Target, a tail fiber assembly protein from Enterobacteriaceae: MLASYDGKTFTAPPESAKTPEEQAAENLAKAQSEYDHATAVSNELNEQIQDEDYDGTSEAAVREELSAWTNYRKELRAYLKAVDGSQPLPKEPQ

Starting design, a 63-residue minibinder: STAAELASLLQSIANKIIKNINDDDDDDDNDDDDDDGDDDDDIKKKITERIQKLIEAILASSS

Modelled complex:
């Protein structure tokens, strides 16, 4: 189609329009993916602390980063439990 | 089939959220009052219902 023959704001898409439900599903999927990612990052940082091997940085830097990723992971868990998906995702550290 | 992919993904997410709830309530047990066991079951039901409704809406819109 679908040229706009009613002369209003409608325009045939070259882009796909997302429904709010599709957008919510994508947001929830991203949140779950980021939750798993934050878990992996936190596990690595904890291993660095346990090993006292900070991969070229410092203990203080590693602990600060761990705190940021832990808070991010908690926000993602709350986001997922709400099952809303219409709200903006928590921002990734860094 | 993008809608089918999203629906499958939502089901996986729902399963993971419910699993995380089970893992998450390991401890407030010295809190001895009614956490009300219905809160956990009720939350899981609400999550399942919301995910199911999202799946249905996506599949219906993408027919």
């Amino acid at each position: 189609m679908l040229a706009s023959y009613d002369g209003k704001t409608f325009t045939a898409p070259p882009e796909s329009a997302k429904t709010p439900e599709e957008q919510a599903a994508e947001n929830l999927a991203k949140a779950q993916s980021e939750y798993d990612h934050a878990t992996a990052v936190s596990n690595e940082l904890n291993e660095q602390i346990q090993d006292e091997d900070y991969d070229g940085t410092s203990e203080a830097a590693v602990r600060e980063e761990l705190s940021a990723w832990t808070n991010y992971r908690k926000e993602l868990r709350a986001y997922l439990k709400a099952v809303d998906g219409s709200q903006p995702l928590p921002k990734e550290p860094q | 089939s993008t809608a089918a992919e999203l629906a499958s993904l939502l089901q996986s997410i729902a399963n993971k959220i419910i699993k995380n709830i089970n893992d998450d309530d390991d401890d407030d047990d010295n809190d001895d009052d009614d956490d009300d066991g219905d809160d956990d079951d009720d939350i899981k039901k609400k999550i399942t219902e919301r995910i199911q409704k999202l799946i249905e809406a996506i599949l219906a819109s993408s027919s």

The site comprised a helical stretch of the target from Glu21 to Asp36 and a second segment from Arg77 to Val83. The binder met it with two helices joined by an aspartate-rich loop. Helix 1 laid leucines and isoleucines against target residues including Ala25, Leu28, Ala29 and Leu80, while helix 2 covered target Val83, Glu21 and Glu22.

All structures and effects described here were computed, by evaluating the interface of each predicted complex, and none was measured. Each variant was made from, and compared with, the best design up to that point, termed the parent sequence. All changes were in the binder.

## Variant 1

The predicted effect of Leu10Asn+Asp24Glu on binding was strongly negative, and the parent sequence was retained. The variant could not be placed reliably on the target, so its contacts were unknown. In the parent, Leu10 of helix 1 rested on target Ala25, and loop residue Asp24 formed a salt bridge with target Arg77. Glutamate preserves that charge, whereas asparagine puts a polar amide against a methyl group, making position 10 the likelier cause.

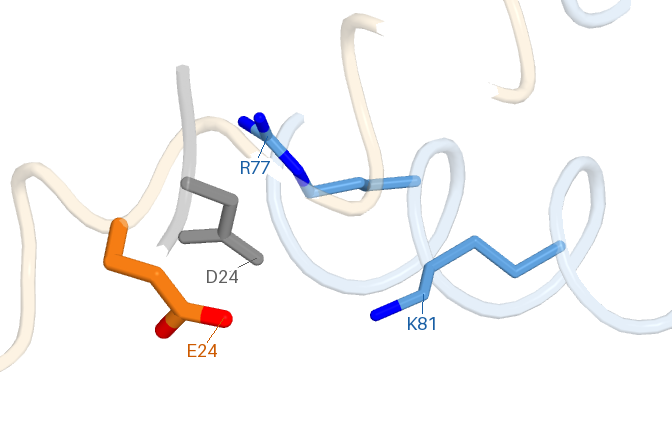
Asp24Glu beside target Arg77 and Lys81, with the variant laid onto the parent's pose (old side chain gray, new one orange, target residues blue). Here and below, any dashes link polar atoms that lie close in one sampled model; the description keeps to bonds found in a majority of the models.

## Variant 2

By the model's reckoning, Thr2Arg+Ile17Trp was a stronger binder than the parent sequence, which it replaced. Ile17 in helix 1 had contacted target Leu80 and Lys81. Tryptophan kept both, reached target Tyr35 and Arg77, and formed a hydrogen bond with target Gln32. An indole offers a broad face and an NH donor, which suits a site of mixed polarity. Arg2 only grazed target Glu26, where threonine had made no lasting contact, so Trp17 probably contributed more, although it was not tested alone.

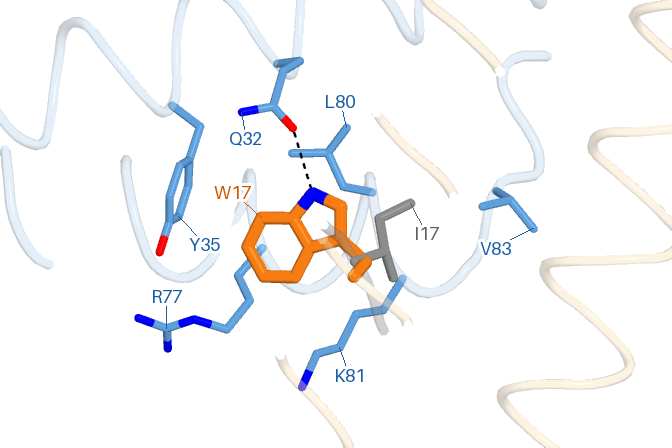
Ile17Trp among target Gln32, Tyr35, Arg77, Leu80, Lys81 and Val83.

## Variant 3

Against the parent sequence, Leu10Ala+Lys16Met was predicted to give a far poorer binder, and it was discarded. No dependable binding arrangement emerged. Binder Leu10 had covered target Ala25 and Leu28, while Lys16, further along helix 1, lay against target Gln32 and Tyr35. Alanine presumably left the hydrophobic patch underfilled, though losing the lysine's charge may also have mattered.

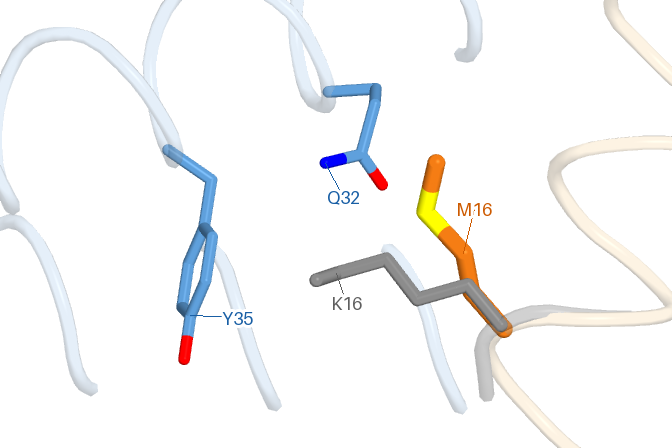
Lys16Met near target Gln32 and Tyr35, with the variant laid onto the parent's pose.

## Variant 4

With Asn20Trp+Ile47Leu, computed binding worsened sharply, and the parent sequence stood. Binder Asn20 had been hydrogen-bonded to target Lys81, and tryptophan exchanged that bond for contact with target Tyr35. In helix 2, Leu47 still met target Val83, but binder Arg50 lost its salt bridge and backbone hydrogen bond to target Asp84. Binder Lys16 left target Tyr35 and paired with target Asp36. The lost interactions apparently outweighed the new ones, with neither change singled out.

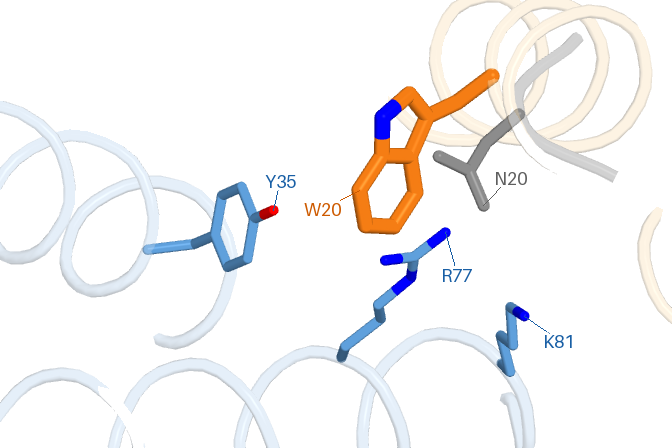
Asn20Trp with target Tyr35, Arg77 and Lys81.

## Variant 5

For predicted binding, Leu54Val+Ser61Asn was very harmful, and it was not kept. The binder's position on the target became uncertain. Leu54 in helix 2 had lain against target Glu21, whereas binder Ser61 only brushed target Thr19 and Glu22. Valine is shorter than leucine and less favorable in a helix, so it may have loosened this end of the interface.

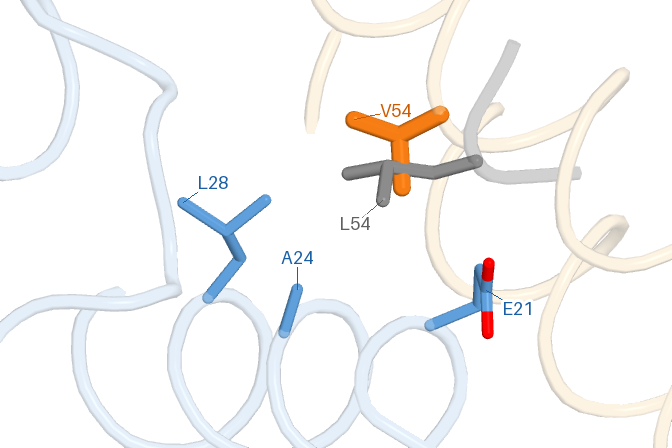
Leu54Val with target Glu21, Ala24 and Leu28.

## Variant 6

The modelled effect of Asp24Gly+Lys46Arg on binding was positive, and both changes were carried forward. Lys46 in helix 2 had only skimmed target Val83, but arginine donated a hydrogen bond to the backbone of target Lys81. Binder Arg50 also moved from target Asp84 to the backbone of target Ala82. Guanidinium groups are well suited to exposed carbonyls near the end of a helix, which may explain the gain. Gly24 gave up a faint contact with target Lys81, so any benefit from it was probably indirect.

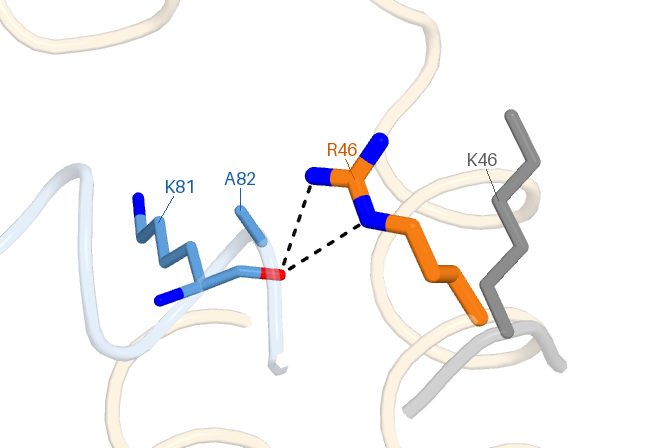
Lys46Arg with target Lys81 and Ala82.

## Variant 7

The model rated Asp35Ile+Ile58Thr a weaker binder than the parent sequence, which was retained. Loop position 35 made no lasting target contact with either side chain. Ile58 in helix 2 had sat firmly against target Glu21 and Glu22, whereas threonine only grazed these and target Ala25. The methylene groups of glutamate provide a nonpolar surface, which the smaller, more polar threonine probably covered less well.

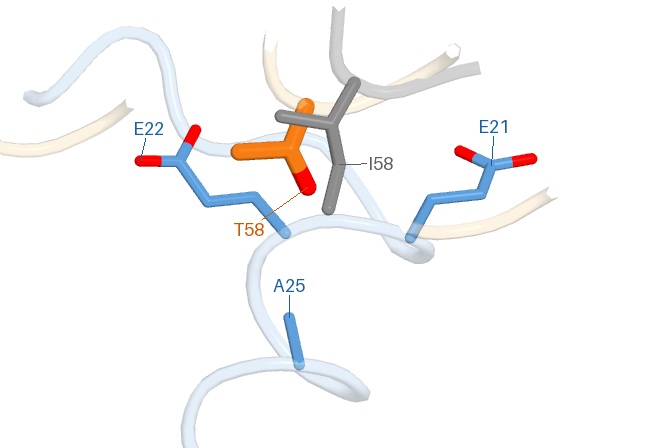
Ile58Thr with target Glu21, Glu22 and Ala25.

## Variant 8

Leu10Val+Ile47Leu was predicted to leave the binder much poorer than the parent sequence, and it was dropped. Val10 still met target Ala25 but no longer reached Leu28. Leu47 lost the isoleucine's hold on target Val83 and only brushed target Lys81 and Ala82. Binder Arg46 also lost its hydrogen bond to the target backbone. Since both changes preserved hydrophobicity, side-chain length and branching seemed to matter.

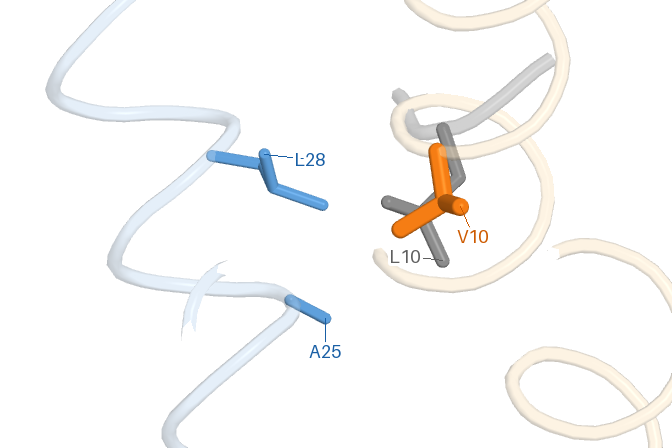
Leu10Val with target Ala25 and Leu28.

## Variant 9

With Asp35Phe+Ser61His, computed binding improved, and this became the parent sequence. Near the end of helix 2, His61 settled against target Thr19, where serine had by then no persistent contact. In the loop, Phe35 lightly touched target Ala78 and Ala82, which aspartate had not engaged, and binder Ile47 gained contact with target Lys81. Either ring could have helped by extending the edge of the interface.

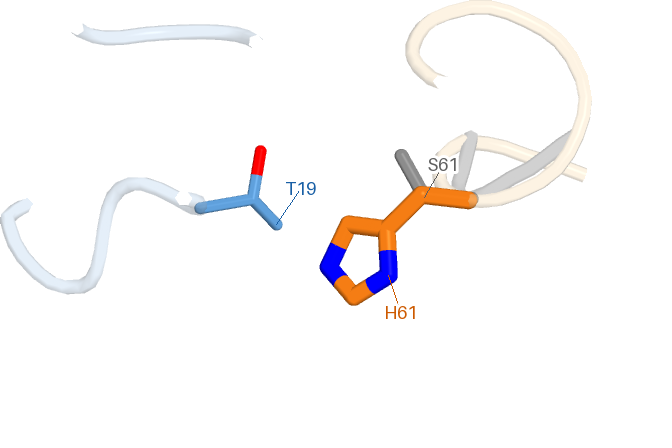
Ser61His with target Thr19.

## Variant 10

For predicted binding, Leu9Ile+Ile51Thr was beneficial, and both changes were adopted. In helix 1, Ile9 fitted against target Ala29, which leucine had scarcely reached. In helix 2, Thr51 retained only a trace of the isoleucine's contact with target Val83. Elsewhere, binder Asp29 gained contact with target Thr70, while binder Ile13 and Lys16 left target Leu28 and Tyr35, respectively. Better coverage of the small alanine may have helped, but these mixed shifts did not clearly explain the result.

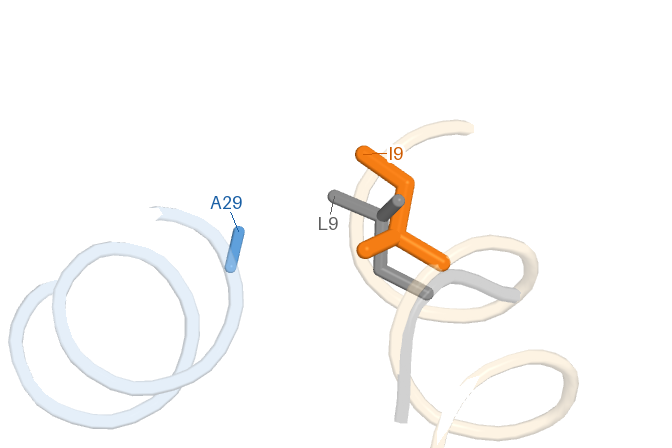
Leu9Ile with target Ala29.

## Variant 11

The computed effect of Asp25Glu+Asp34Glu on binding was roughly neutral, and the parent sequence stayed. Both changes lengthened a loop side chain while preserving its charge. Position 25 had no stable target contact before or after, and Glu34 lost the salt bridge that aspartate had made with target Arg77. That bridge apparently contributed little, as is common for solvent-exposed ion pairs.

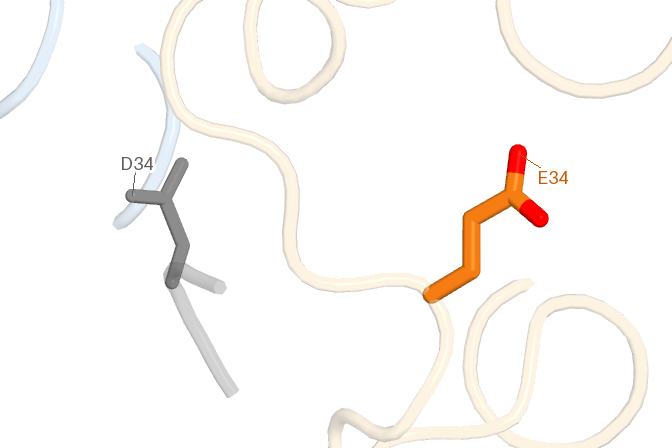
Asp34Glu, with the parent laid onto the new pose and no target residue close enough to be drawn.

## Variant 12

By the model's reckoning, Asp32Ile+Asp34Glu was about as good a binder as the parent sequence and did not replace it. Neither residue at loop position 32 engaged the target, so the added hydrophobic group had no partner there. Position 34 again lost its bridge to target Arg77, and binder Asp29 parted from target Thr70 and Arg73. These loop contacts also seemed dispensable.

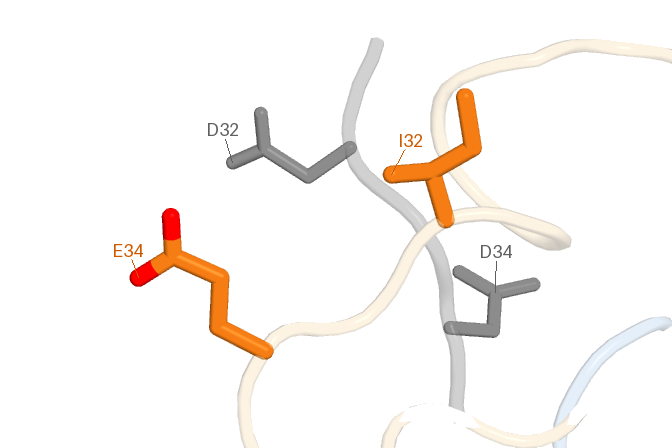
Asp32Ile+Asp34Glu, with the parent laid onto the new pose and no target residue near enough to be shown.

## Variant 13

Against the parent sequence, Leu6Asn+Ile58Lys was predicted to give a far poorer binder, and it was rejected. The complex could not be modelled with confidence. Binder Leu6 had covered target Glu22, Ala25 and Glu26, and binder Ile58 had lain against target Glu21 and Glu22. Although lysine might seem a natural partner for glutamates, the result suggested that this acidic stretch was better served by nonpolar packing.

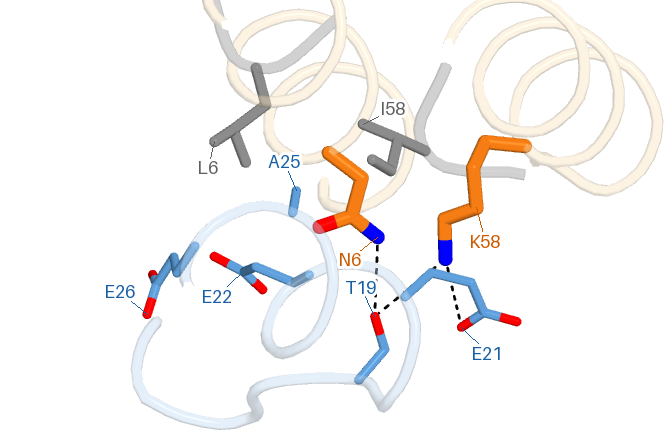
Leu6Asn+Ile58Lys with target Thr19, Glu21, Glu22, Ala25 and Glu26.

## Variant 14

With Asp31Asn+Asp34Glu, modelled binding held about steady, and the parent sequence was kept. Asn31 lost a marginal contact with target Lys74, and Glu34 again failed to pair with target Arg77. Binder Asp29 left target Thr70 and Arg73, and binder Ile43 left target Lys81. However, binder Asp28 formed a new salt bridge with target Arg77, suggesting that the loop's aspartates could stand in for one another.

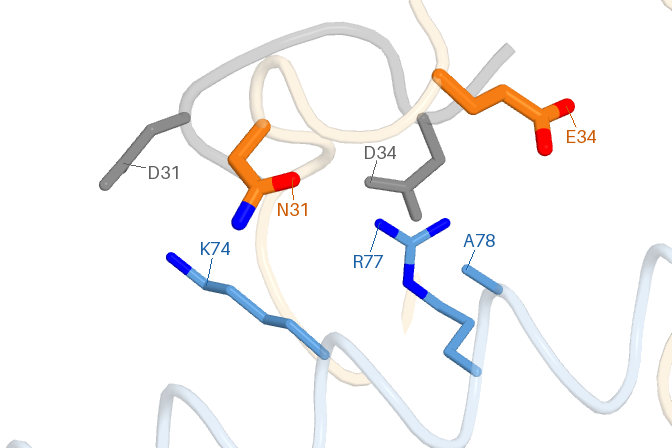
Asp31Asn+Asp34Glu with target Lys74, Arg77 and Ala78.

## Variant 15

For predicted binding, Leu6Phe+Leu10Phe was very harmful, and neither change was retained. Phe6 kept target Ala25 and Glu26 but lost Glu22, while Phe10 met target Ala25 and Leu28 as leucine had. Binder Ile9 came away from target Ala29, and binder Asp29 from target Thr70 and Arg73. The rings may have been too bulky for helix 1 to lie close to the target helix.

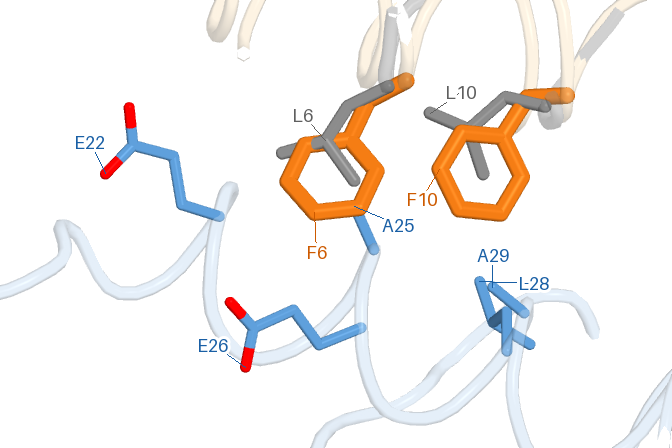
Leu6Phe+Leu10Phe with target Glu22, Ala25, Glu26, Leu28 and Ala29.

## Variant 16

The predicted effect of Trp17Leu+Gly24Asp on binding was negative, and the parent sequence stood. Like the original isoleucine, Leu17 reached only target Leu80 and Lys81, giving up Tyr35, Arg77 and the hydrogen bond to Gln32. Binder Lys16 also lost contact with target Gln32. The restored Asp24 did not engage the target, so the missing indole was the more plausible cause, although an effect on the loop could not be excluded.

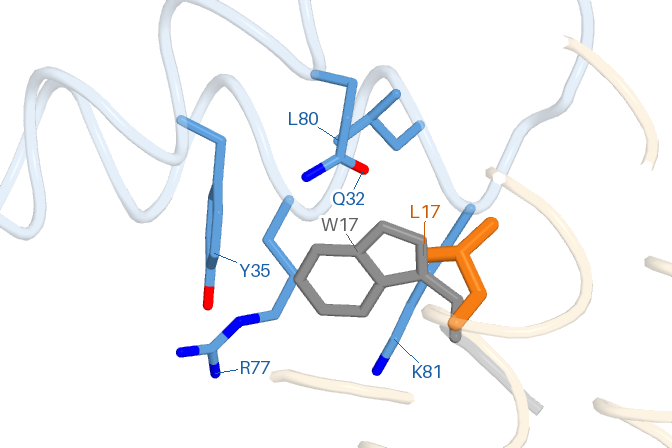
Trp17Leu with target Gln32, Tyr35, Arg77, Leu80 and Lys81.

## Variant 17

The model rated Trp17Val+Ile47Asp a far weaker binder than the parent sequence, and it was discarded. No trustworthy placement was obtained. Valine was probably too short to span the tryptophan's site between target Gln32 and Lys81, and aspartate introduced a charge where Ile47 had made nonpolar contact with target Lys81 and Val83. Both binder helices may therefore have lost an anchor at once.

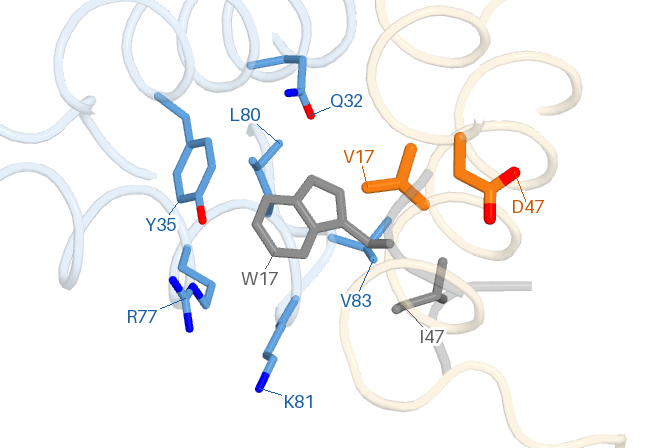
Trp17Val+Ile47Asp with target Gln32, Tyr35, Arg77, Leu80, Lys81 and Val83.

## Final design and target preferences

The best design was variant 10, which was predicted to bind far better than the starting design and had a confidently modelled interface. It carried Thr2Arg+Leu9Ile+Ile17Trp+Asp24Gly+Asp35Phe+Lys46Arg+Ile51Thr+Ser61His.

Final sequence: SRAAELASILQSIANKWIKNINDGDDDDDNDDDDFDGDDDDDIKKRITERTQKLIEAILAHSS

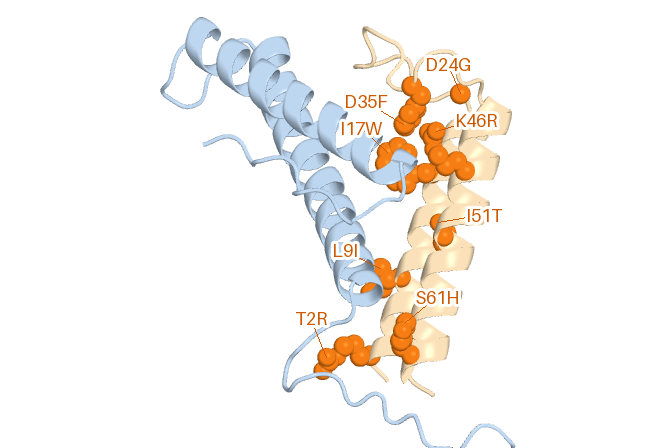
The final complex, with the target pale blue, the binder pale orange and side chains that differ from the start shown as orange spheres.

Because changes came in pairs, the preferences of individual positions remained inferences. On binder helix 1, the predictions favored leucine at positions 6 and 10 and isoleucine at 9, covering the target surface around Ala25, Leu28 and Ala29. They also favored tryptophan at 17, hydrogen-bonded to target Gln32 and lying against target Tyr35, Arg77, Leu80 and Lys81. On helix 2, they favored Ile47 against target Val83, arginines at 46 and 50 for the backbone of target Lys81 and Ala82, Leu54 and Ile58 over the target's Glu21 and Glu22 patch, and His61 beside target Thr19.

The salt bridges made by the binder's acidic loop appeared to matter little. The predictions disfavored variants with polar or charged residues at binder positions 6, 10, 47 or 58, smaller side chains at 10, 17 or 54, leucine at 47, or phenylalanine at both 6 and 10.